User: What is the target, and where does the binder sit?

Model: It is NADH-quinone oxidoreductase subunit C/D, possibly one domain of it, from an unclassified Candidatus Heimdallarchaeota. The binder, a nanobody, covers a site made of strands, a helical stretch and loops. Every structure and effect described here is predicted, and none comes from measurement.

User: Here is the target: MANKNLSLEEIEKKITSEFSDSETRIDPEARLNVFVENSKLLDVANYIKHELGFNHPNMCTATDTKEVIEVLWHVDNVIDDKILILRTNTDRDNSIVFSLTPVWKGMNWHERETYDLLGVKFDGHPDLRRLLLPDNWEGHPLREDYVYRKPNYRKLEDL

And the starting nanobody: QVQLVESGGGSVQAGGSLRLSCAASGSIDDSWAKAWFRQAPGKGREGVAVISFSIHYRDAVKGRFTISQDNAKNTLYLQMNSLKPEDTAMYYCAARDLSRDDEGGTPNDDDIYWGQGTQVTVSS

Predicted starting complex, target first:
């Protein structure tokens, strides 16, 4: 393993050379953003972890842009003090991406939170269910189309 | 049993800032999920920000609002910058204990604790 303390620009070049379809951007906060199609997500994630040393799962969240749902995983190379954000888009009406728990086991509860709050399904997650909200909560409260309605105590079957 | 009390609401012109606080009557440490919700007149209650293992934001507030906590004071915060008239709403603090007695099964307490809300009004 030839692990040097690479700059973000050097890391960016390695990723784009290995995965020519990937789009990358270094943001003003010095984080390397990597966009990939869902079909390449696991391959890119494995490369980022095993070849580039991003071993620490930090966060998973999503953004409902009203056009798509964008899913973001934050991972760190703690030794070299580098931050990478892996990004993919999914359809708002059928929000499915691959789980990254096969790459980072520590993404388990982060992905459950994202499912719970924003309704993204993570294909390959070992136990995808709500974490934060009660099981009987209706909907995903951080979606832009979410409408909370106080439960009607008179059940539908009682009409 | 935990009581939540919001403060820091008020009236502000568009582009202004407010900092909301939510004081808890007991410990709401890292084993709790904590959140801000809001409800505009005639609309449903919607999630704004959640802090738990990750931090999550509604897209409409991302980059403008910051959720944070001070465990020593049992207090949750919402820093609201670049306020817009569409941010006008009653803002509610919410917390849920995520502690579990079994191996990742049922939470010890199913209740979500809610504050009574603080009004934020943003004029154009």
């Amino acid at each position: 393993m030839a692990n040097k303390n690479l700059s973000l620009e050097e890391i960016e070049k390695k990723i784009t050379s290995e995965f020519s379809d990937s789009e990358t951007r270094i943001d003003p906060e010095a984080r390397l953003n990597v966009f990939v199609e869902n079909s390449k997500l696991l391959d890119v994630a494995n490369y980022i972890k095993h070849e580039l040393g991003f071993n620490h799962p930090n966060m998973c969240t999503a953004t409902d842009t009203k056009e798509v749902i964008e899913v973001l995983w934050h991972v760190d190379n703690v030794i070299d003090d580098k931050i990478l954000i892996l990004r993919t888009n999914t359809d708002r009406d059928n929000s499915i991406v691959f789980s990254l728990t096969p790459v980072w086991k520590g993404m388990n509860w982060h992905e459950r939170e994202t499912y719970d709050l924003l309704g993204v399904k993570f294909d390959g997650h070992p136990d995808l269910r709500r974490l934060l909200l009660p099981d009987n909560w209706e909907g995903h409260p951080l979606r832009e189309d979410y409408v909370y309605r106080k439960p009607n105590y008179r059940k539908l079957e009682d009409l | 049993q935990v009581q939540l009390v919001e403060s820091g609401g008020g009236s502000v012109q568009a582009g202004g800032s407010l900092r909301l606080s939510c004081a808890a009557s007991g410990s709401i440490d890292d084993s709790w999920a904590k959140a801000w919700f809001r409800q505009a007149p005639g609309k449903g209650r919607e999630g704004v920000a959640v802090i738990s293992f990750s931090i999550h934001y509604r897209d409409a507030v991302k980059g403008r609002f910051t959720i944070s906590q001070d465990n020593a004071k049992n207090t949750l915060y919402l820093q609201m910058n670049s306020l817009k008239p569409e941010d006008t709403a009653m803002y509610y603090c919410a917390a849920r204990d995520l502690s579990r007695d079994d191996e990742g099964g049922t939470p010890n307490d199913d209740d979500i604790y809610w504050g009574q809300g603080t009004q934020v009004t943003v004029s154009s």

How do they meet?

Model: Numbering runs sequentially along each chain, without an antibody scheme. The binder's CDR2 meets the target's strand residues M59 to D64, helix residues including W109 and E113, and loop residues P141 to E144. CDR3 lies against target L132 to W137, while the framework touches target W137, P141 and Y148.

User: In CDR2, F53 rests against target W109, E113 and L131, while P107 in CDR3 has no lasting contact. What is the verdict on F53H+P107E?

Model: Beneficial in the predictions, so this becomes the running best. H53 loses L131 but keeps the other contacts and adds a side-chain hydrogen bond to E113. Binder E107 finds no steady partner. The new bond may help, but neither mutation can be credited alone.

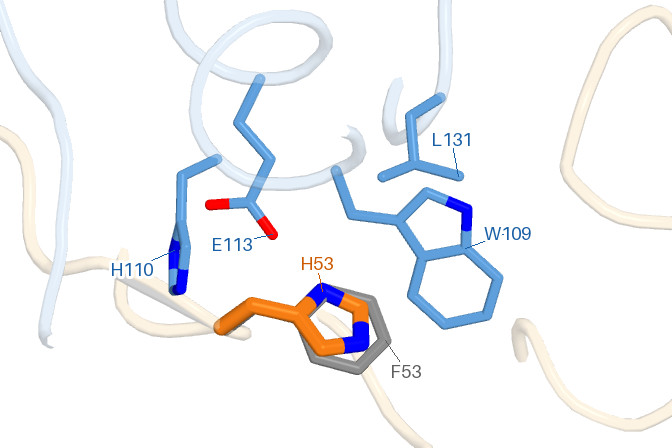
F53H near target W109, H110, E113 and L131, with the old side chain gray, the new one orange and target residues blue. In every panel, a dashed line is a polar contact in that particular model; only those that persist from model to model count as bonds in the text.

User: S52 in CDR2 hydrogen-bonds to target E113, R96 in CDR3 bonds to the backbone of target L132, and both touch L132. Briefly, what does S52H+R96L do to binding?

Model: It is predicted to impair it greatly, and the pair is dropped. No reliable pose emerges, so the new contacts are unknown. Crowding at 52 and loss of the arginine's bond are both possible causes.

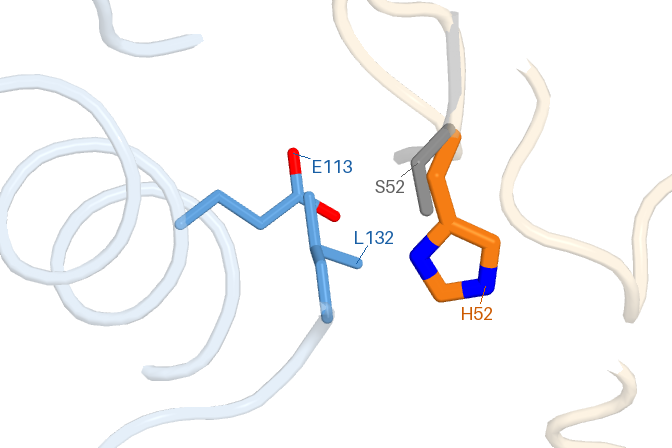
S52H, laid onto the earlier design's pose, with target E113 and L132.

User: Binder H53 touches target W109 and bonds to E113, and L98 in CDR3 touches target L132. Would H53L+L98I bind any differently from the running best?

Model: No, essentially no differently as modelled, so it is not adopted. L53 keeps W109 and its backbone bond to E113, and I98 still meets L132. The histidine's side-chain bond appears dispensable.

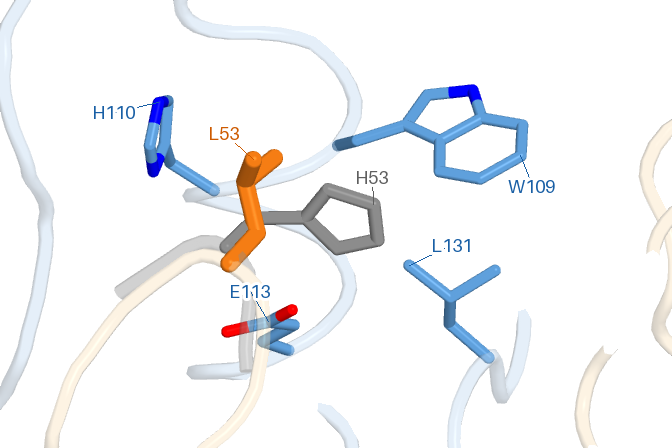
H53L with target W109, H110, E113 and L131.

User: H53F+E103P changes that same histidine along with CDR3's E103, which hydrogen-bonds to target W109 and forms a salt bridge with R112. Is binding preserved?

Model: No, predicted binding is reduced, and the running best stands. F53 regains target L131 but lacks the side-chain bond to E113. P103 leans on W109 and bonds through its backbone to target R112 and R129. Losing the salt bridge may be the cost, though the pair does not isolate it.

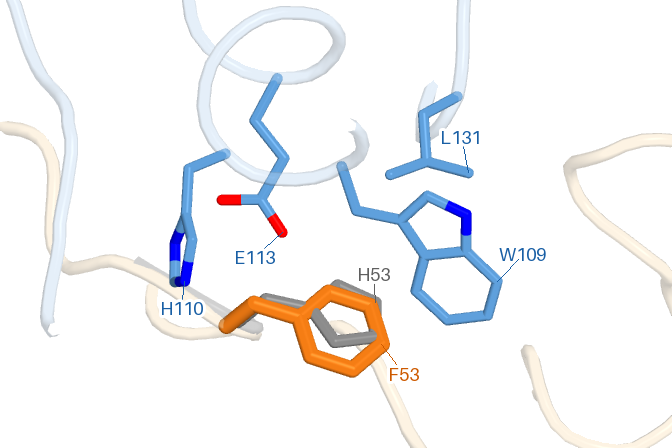
H53F beside target W109, H110, E113 and L131.

User: In CDR2, V50 touches target L117. S54 touches target M59 and hydrogen-bonds to the C60 backbone, H110 and E113. Is V50M+S54A worse at binding than the running best?

Model: Yes, far worse by prediction, and it is discarded. M50 reaches target E113, L117 and L132, while A54 keeps only M59. Binder H53 also loses its packing and backbone bond with E113. Plausibly, added bulk and a missing hydroxyl together unsettle CDR2.

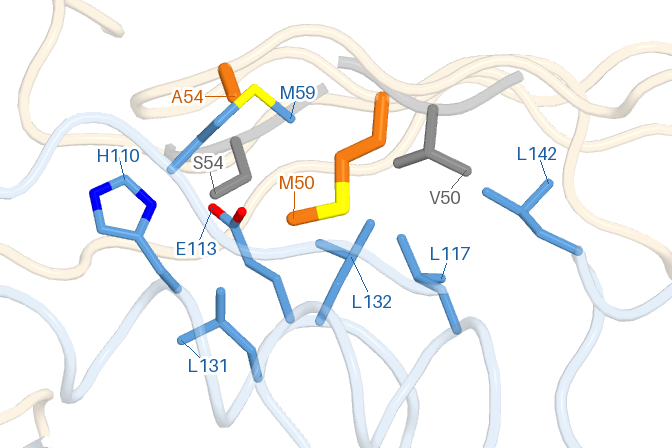
V50M+S54A with target M59, H110, E113, L117, L131, L132 and L142.

User: S52G removes the binder side chain that bonds to target E113 and touches L132. Verdict?

Model: Predicted to be beneficial, and it joins the running best. G52 only grazes those two residues, while binder D59 gains contact with target T65. The contacts do not readily explain the gain; glycine may relieve crowding or let the loop settle.

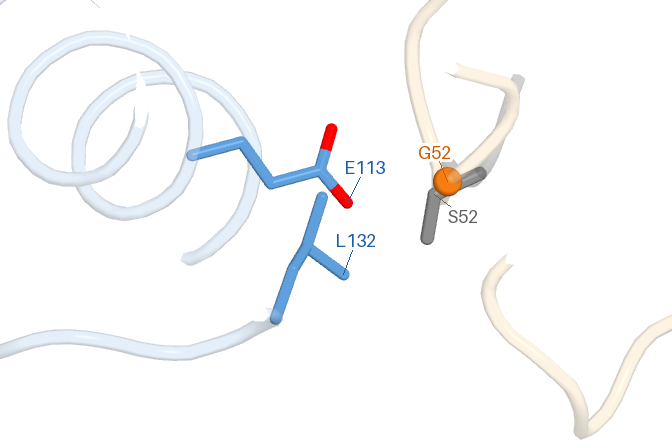
S52G with target E113 and L132.

User: D109 in CDR3 hydrogen-bonds to target N136. In brief, how does D109E affect binding?

Model: It has no appreciable predicted effect, so D109 stays. The longer glutamate touches target W137 and Y148, bonds to Y148, and holds N136 through its backbone. The cost of ordering a more flexible side chain may offset those additions.

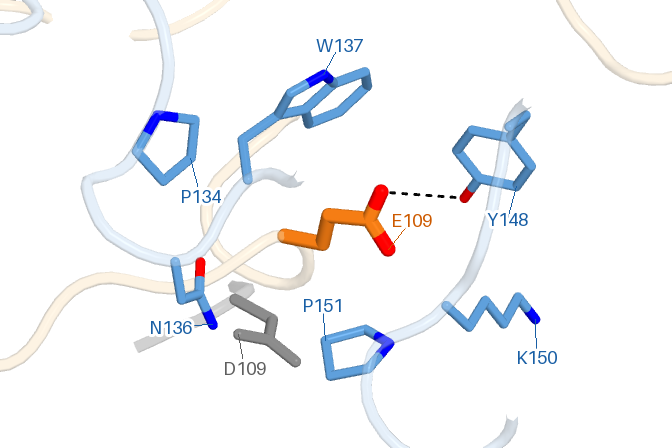
D109E with target P134, N136, W137, Y148, K150 and P151.

User: N108 in CDR3 has no stable partner on the target. Would N108T change binding?

Model: No, computed binding is essentially the same, and N108 remains. Threonine finds no partner either, which probably explains the indifference.

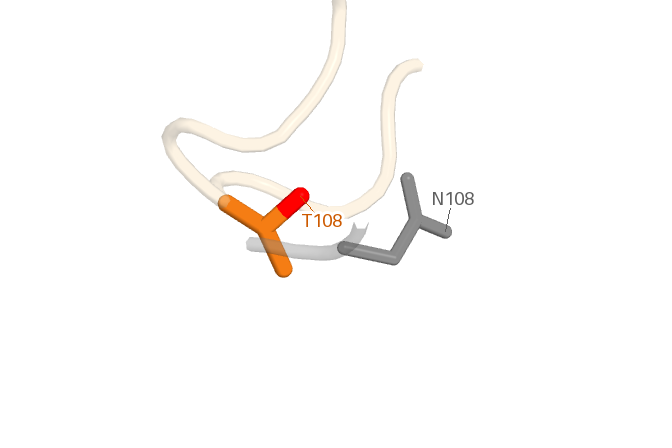
N108T, with the old binder laid onto the new pose and no target residue close enough to draw.

User: Take binder S54 again, with its bonds to target C60, H110 and E113. Is binding preserved with S54A alone?

Model: No, it is predicted to fall, so serine stays. Alanine keeps the M59 contact and the backbone bond to E113, but has no hydroxyl for C60 and H110. Those missing bonds are the likely cause. Binder H56 also stops packing against target E113, and binder D59 against target T65.

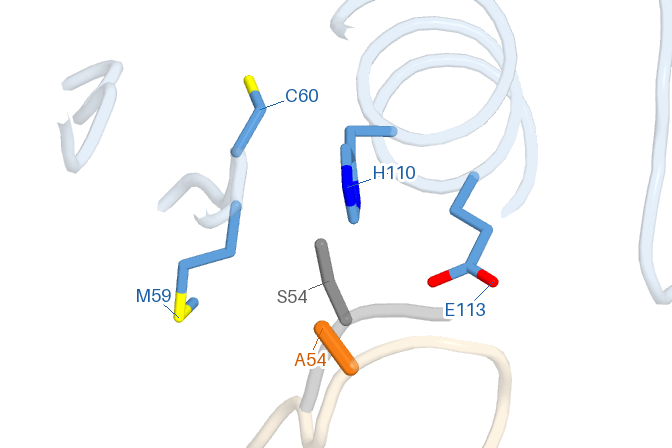
S54A with target M59, C60, H110 and E113.

User: R58 in CDR2 bonds to the backbones of target P141 and R143, lies against L142 and E144, and forms a salt bridge with E144. Is R58L worse than the running best?

Model: Yes, modelled binding is worse, and R58 is retained. Leucine keeps only the L142 contact. This loop offers backbone oxygens and a negative charge, which probably need arginine's positive, hydrogen-donating tip.

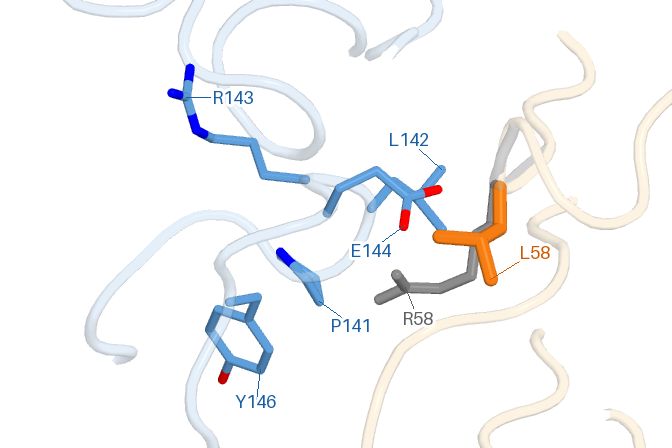
R58L with target P141, L142, R143, E144 and Y146.

User: Binder H53 now rests on target W109 and E113, with a backbone bond to E113. What is the verdict on H53F alone?

Model: Neutral in the predictions, so H53 stays. Phenylalanine keeps those contacts and adds target L131, while binder D59 loses target T65. Either ring seems to serve. That hints that P107E and E103P drove their pairs' outcomes, although those variants still had S52.

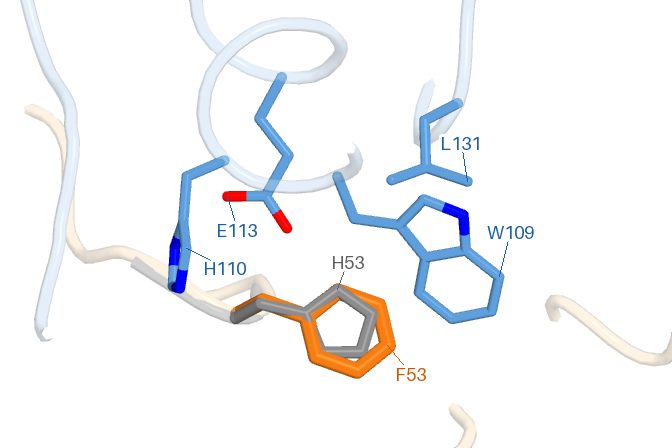
H53F near target W109, H110, E113 and L131.

User: D59 in CDR2 lies against target T63, D64 and T65. Briefly, what does D59G do to binding?

Model: It improves predicted binding and is carried forward. G59 gives up that packing and makes a backbone bond to target E144, while framework K62 gains packing against target T63. Removing a negative charge near target D64 and E144 may help, as may glycine's backbone freedom.

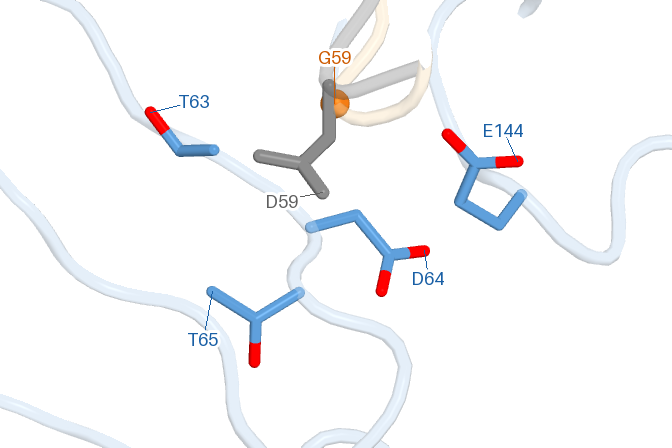
D59G with target T63, D64, T65 and E144.

User: I55 in CDR2 only brushes target M59 and T61. Would I55L bind any differently?

Model: No, it is expected to bind about as well, and I55 is kept. L55 makes a backbone bond to T61, but reshaping a side chain with so little contact seems to matter little.

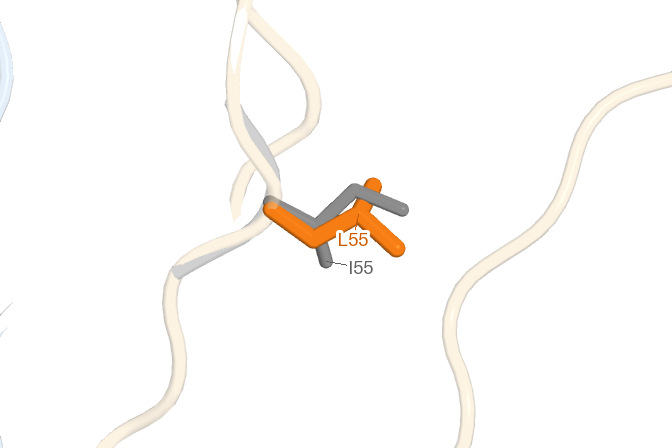
I55L, with no target residue close enough to draw.

User: Binder G52 grazes target E113 and L132, and I112 in CDR3 sits against target P134 and W137. Is binding preserved in G52E+I112L?

Model: No, the prediction is a large drop, and the running best holds. E52 presses on target E113, bringing its negative charge near both E113 and D116. L112 only skims target L132, L133 and W137. Binder F37, R96 and L98 lose their packing against W137, P134 and L132 respectively, though V50 and R96 pick up L132 and R96 bonds to the target's L131 backbone. Charge repulsion and loosened packing could both contribute.

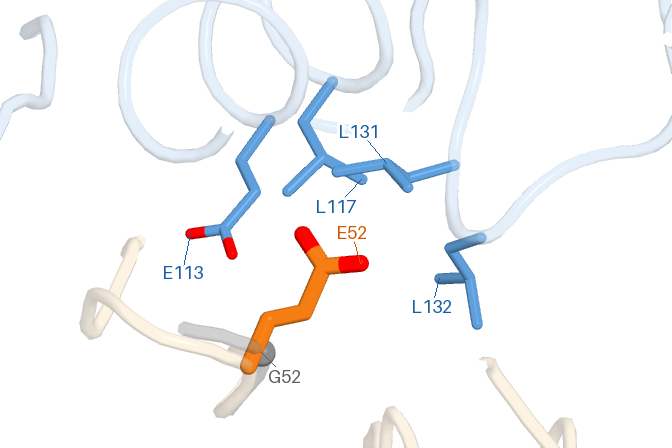
G52E with target E113, L117, L131 and L132.

User: Binder R96 bonds to the backbone of target L132 and touches P134. Is R96Y worse at binding than the running best?

Model: Yes, worse as computed, so arginine stays. Tyrosine lies against L132 but loses both the bond and P134. Its rigid ring probably cannot place a hydrogen donor where arginine does.

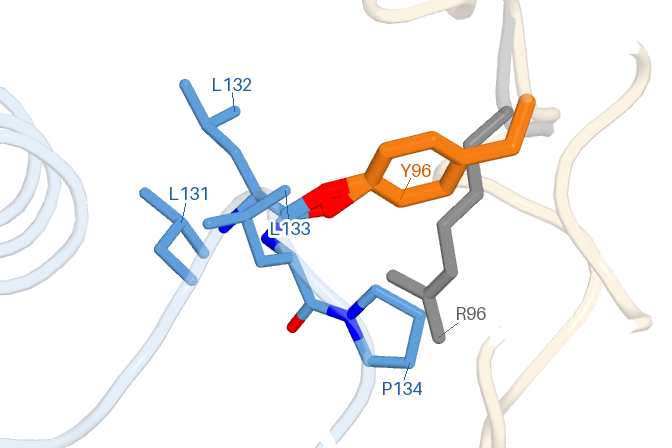
R96Y with target L131, L132, L133 and P134.

User: Back to binder I55 and its faint contact with target M59 and T61. Verdict on I55Y?

Model: Neutral by prediction, and not adopted. Tyrosine hardly reaches those residues either, suggesting that this position tolerates bulk without profiting from it.

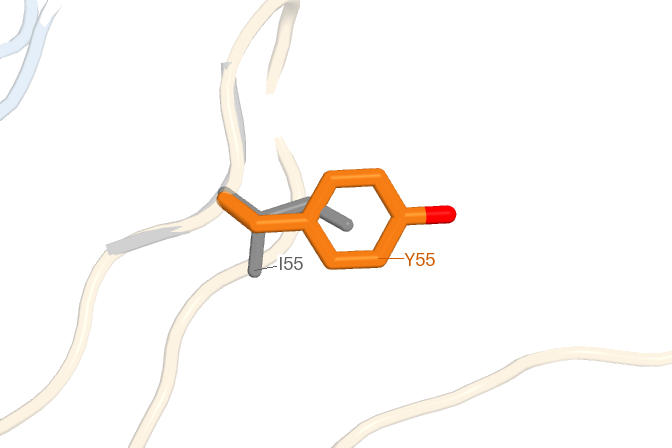
I55Y, with no target residue near enough to show.

User: Binder N108 now skims target P134 and N136. In short, what does N108R do to binding?

Model: Essentially nothing in the predictions, so N108 stays. Arginine makes the same faint contacts, and binder D109 gains a backbone bond to N136. As with threonine, the position seems too peripheral to matter.

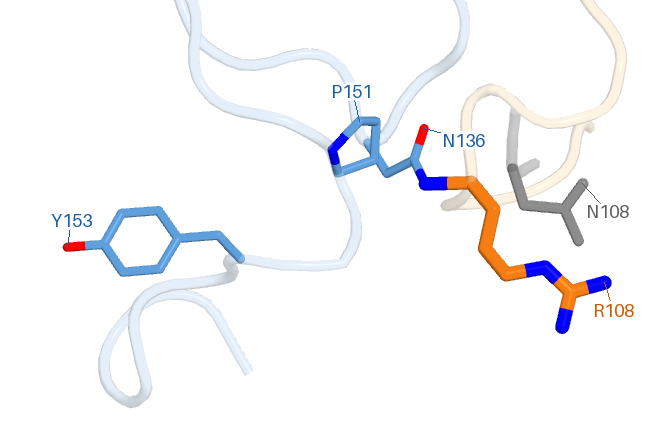
N108R with target N136, P151 and Y153.

User: A33 in CDR1 touches target L132, and E107 in CDR3 now touches target D135. Would A33K+E107Q bind differently from the running best?

Model: Yes, it is predicted to bind more weakly and is set aside. K33 still meets L132, while Q107 has no lasting contact. A long, charged lysine may suit that hydrophobic spot poorly, but the two effects cannot be separated.

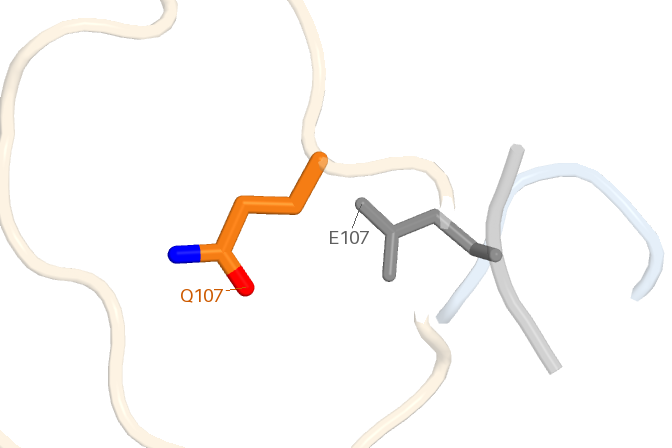
E107Q, with the old binder laid onto the new pose and no target residue close enough to draw.

User: Which design is best overall?

Model: The one carrying S52G+F53H+D59G+P107E. It is predicted to bind far better than the start, and its interface is modelled with confidence.

Its sequence is: QVQLVESGGGSVQAGGSLRLSCAASGSIDDSWAKAWFRQAPGKGREGVAVIGHSIHYRGAVKGRFTISQDNAKNTLYLQMNSLKPEDTAMYYCAARDLSRDDEGGTENDDDIYWGQGTQVTVSS

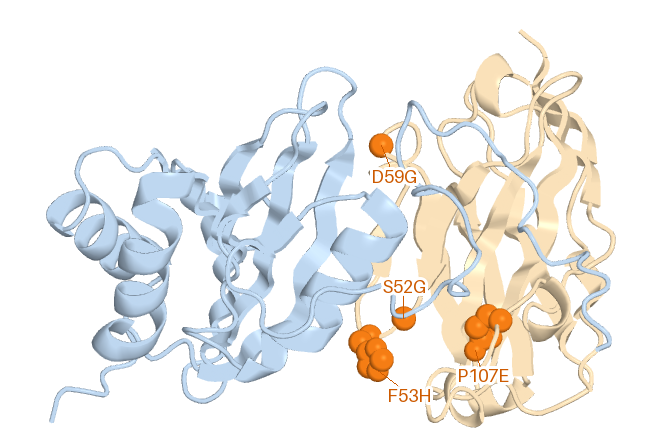
The whole final complex, with the target pale blue, the binder pale orange and side chains that differ from the start as orange spheres.

User: What does this target want from a binder?

Model: The predictions favor well-placed hydrogen donors: a hydroxyl at binder position 54 for target C60 and H110, arginine at 58 for target P141 to E144, and arginine at 96 for the target's L132 backbone. Replacing any one weakens predicted binding. Binder H56 also bonds to target T61 and E113, and binder F37, I112 and W114 form a hydrophobic patch against target W137, though none of these is varied alone.

They also favor glycine at binder positions 52 and 59, both near acidic target residues. Position 53 accepts histidine, phenylalanine and apparently leucine against target W109, while the changes at 55, 108 and 109 make little difference, even when they add contacts.

On the less certain evidence of paired mutations, the predictions favor keeping the binder's E103 and E107, and avoiding long side chains at 33 and 50, and bulk or negative charge at 52 beside target E113.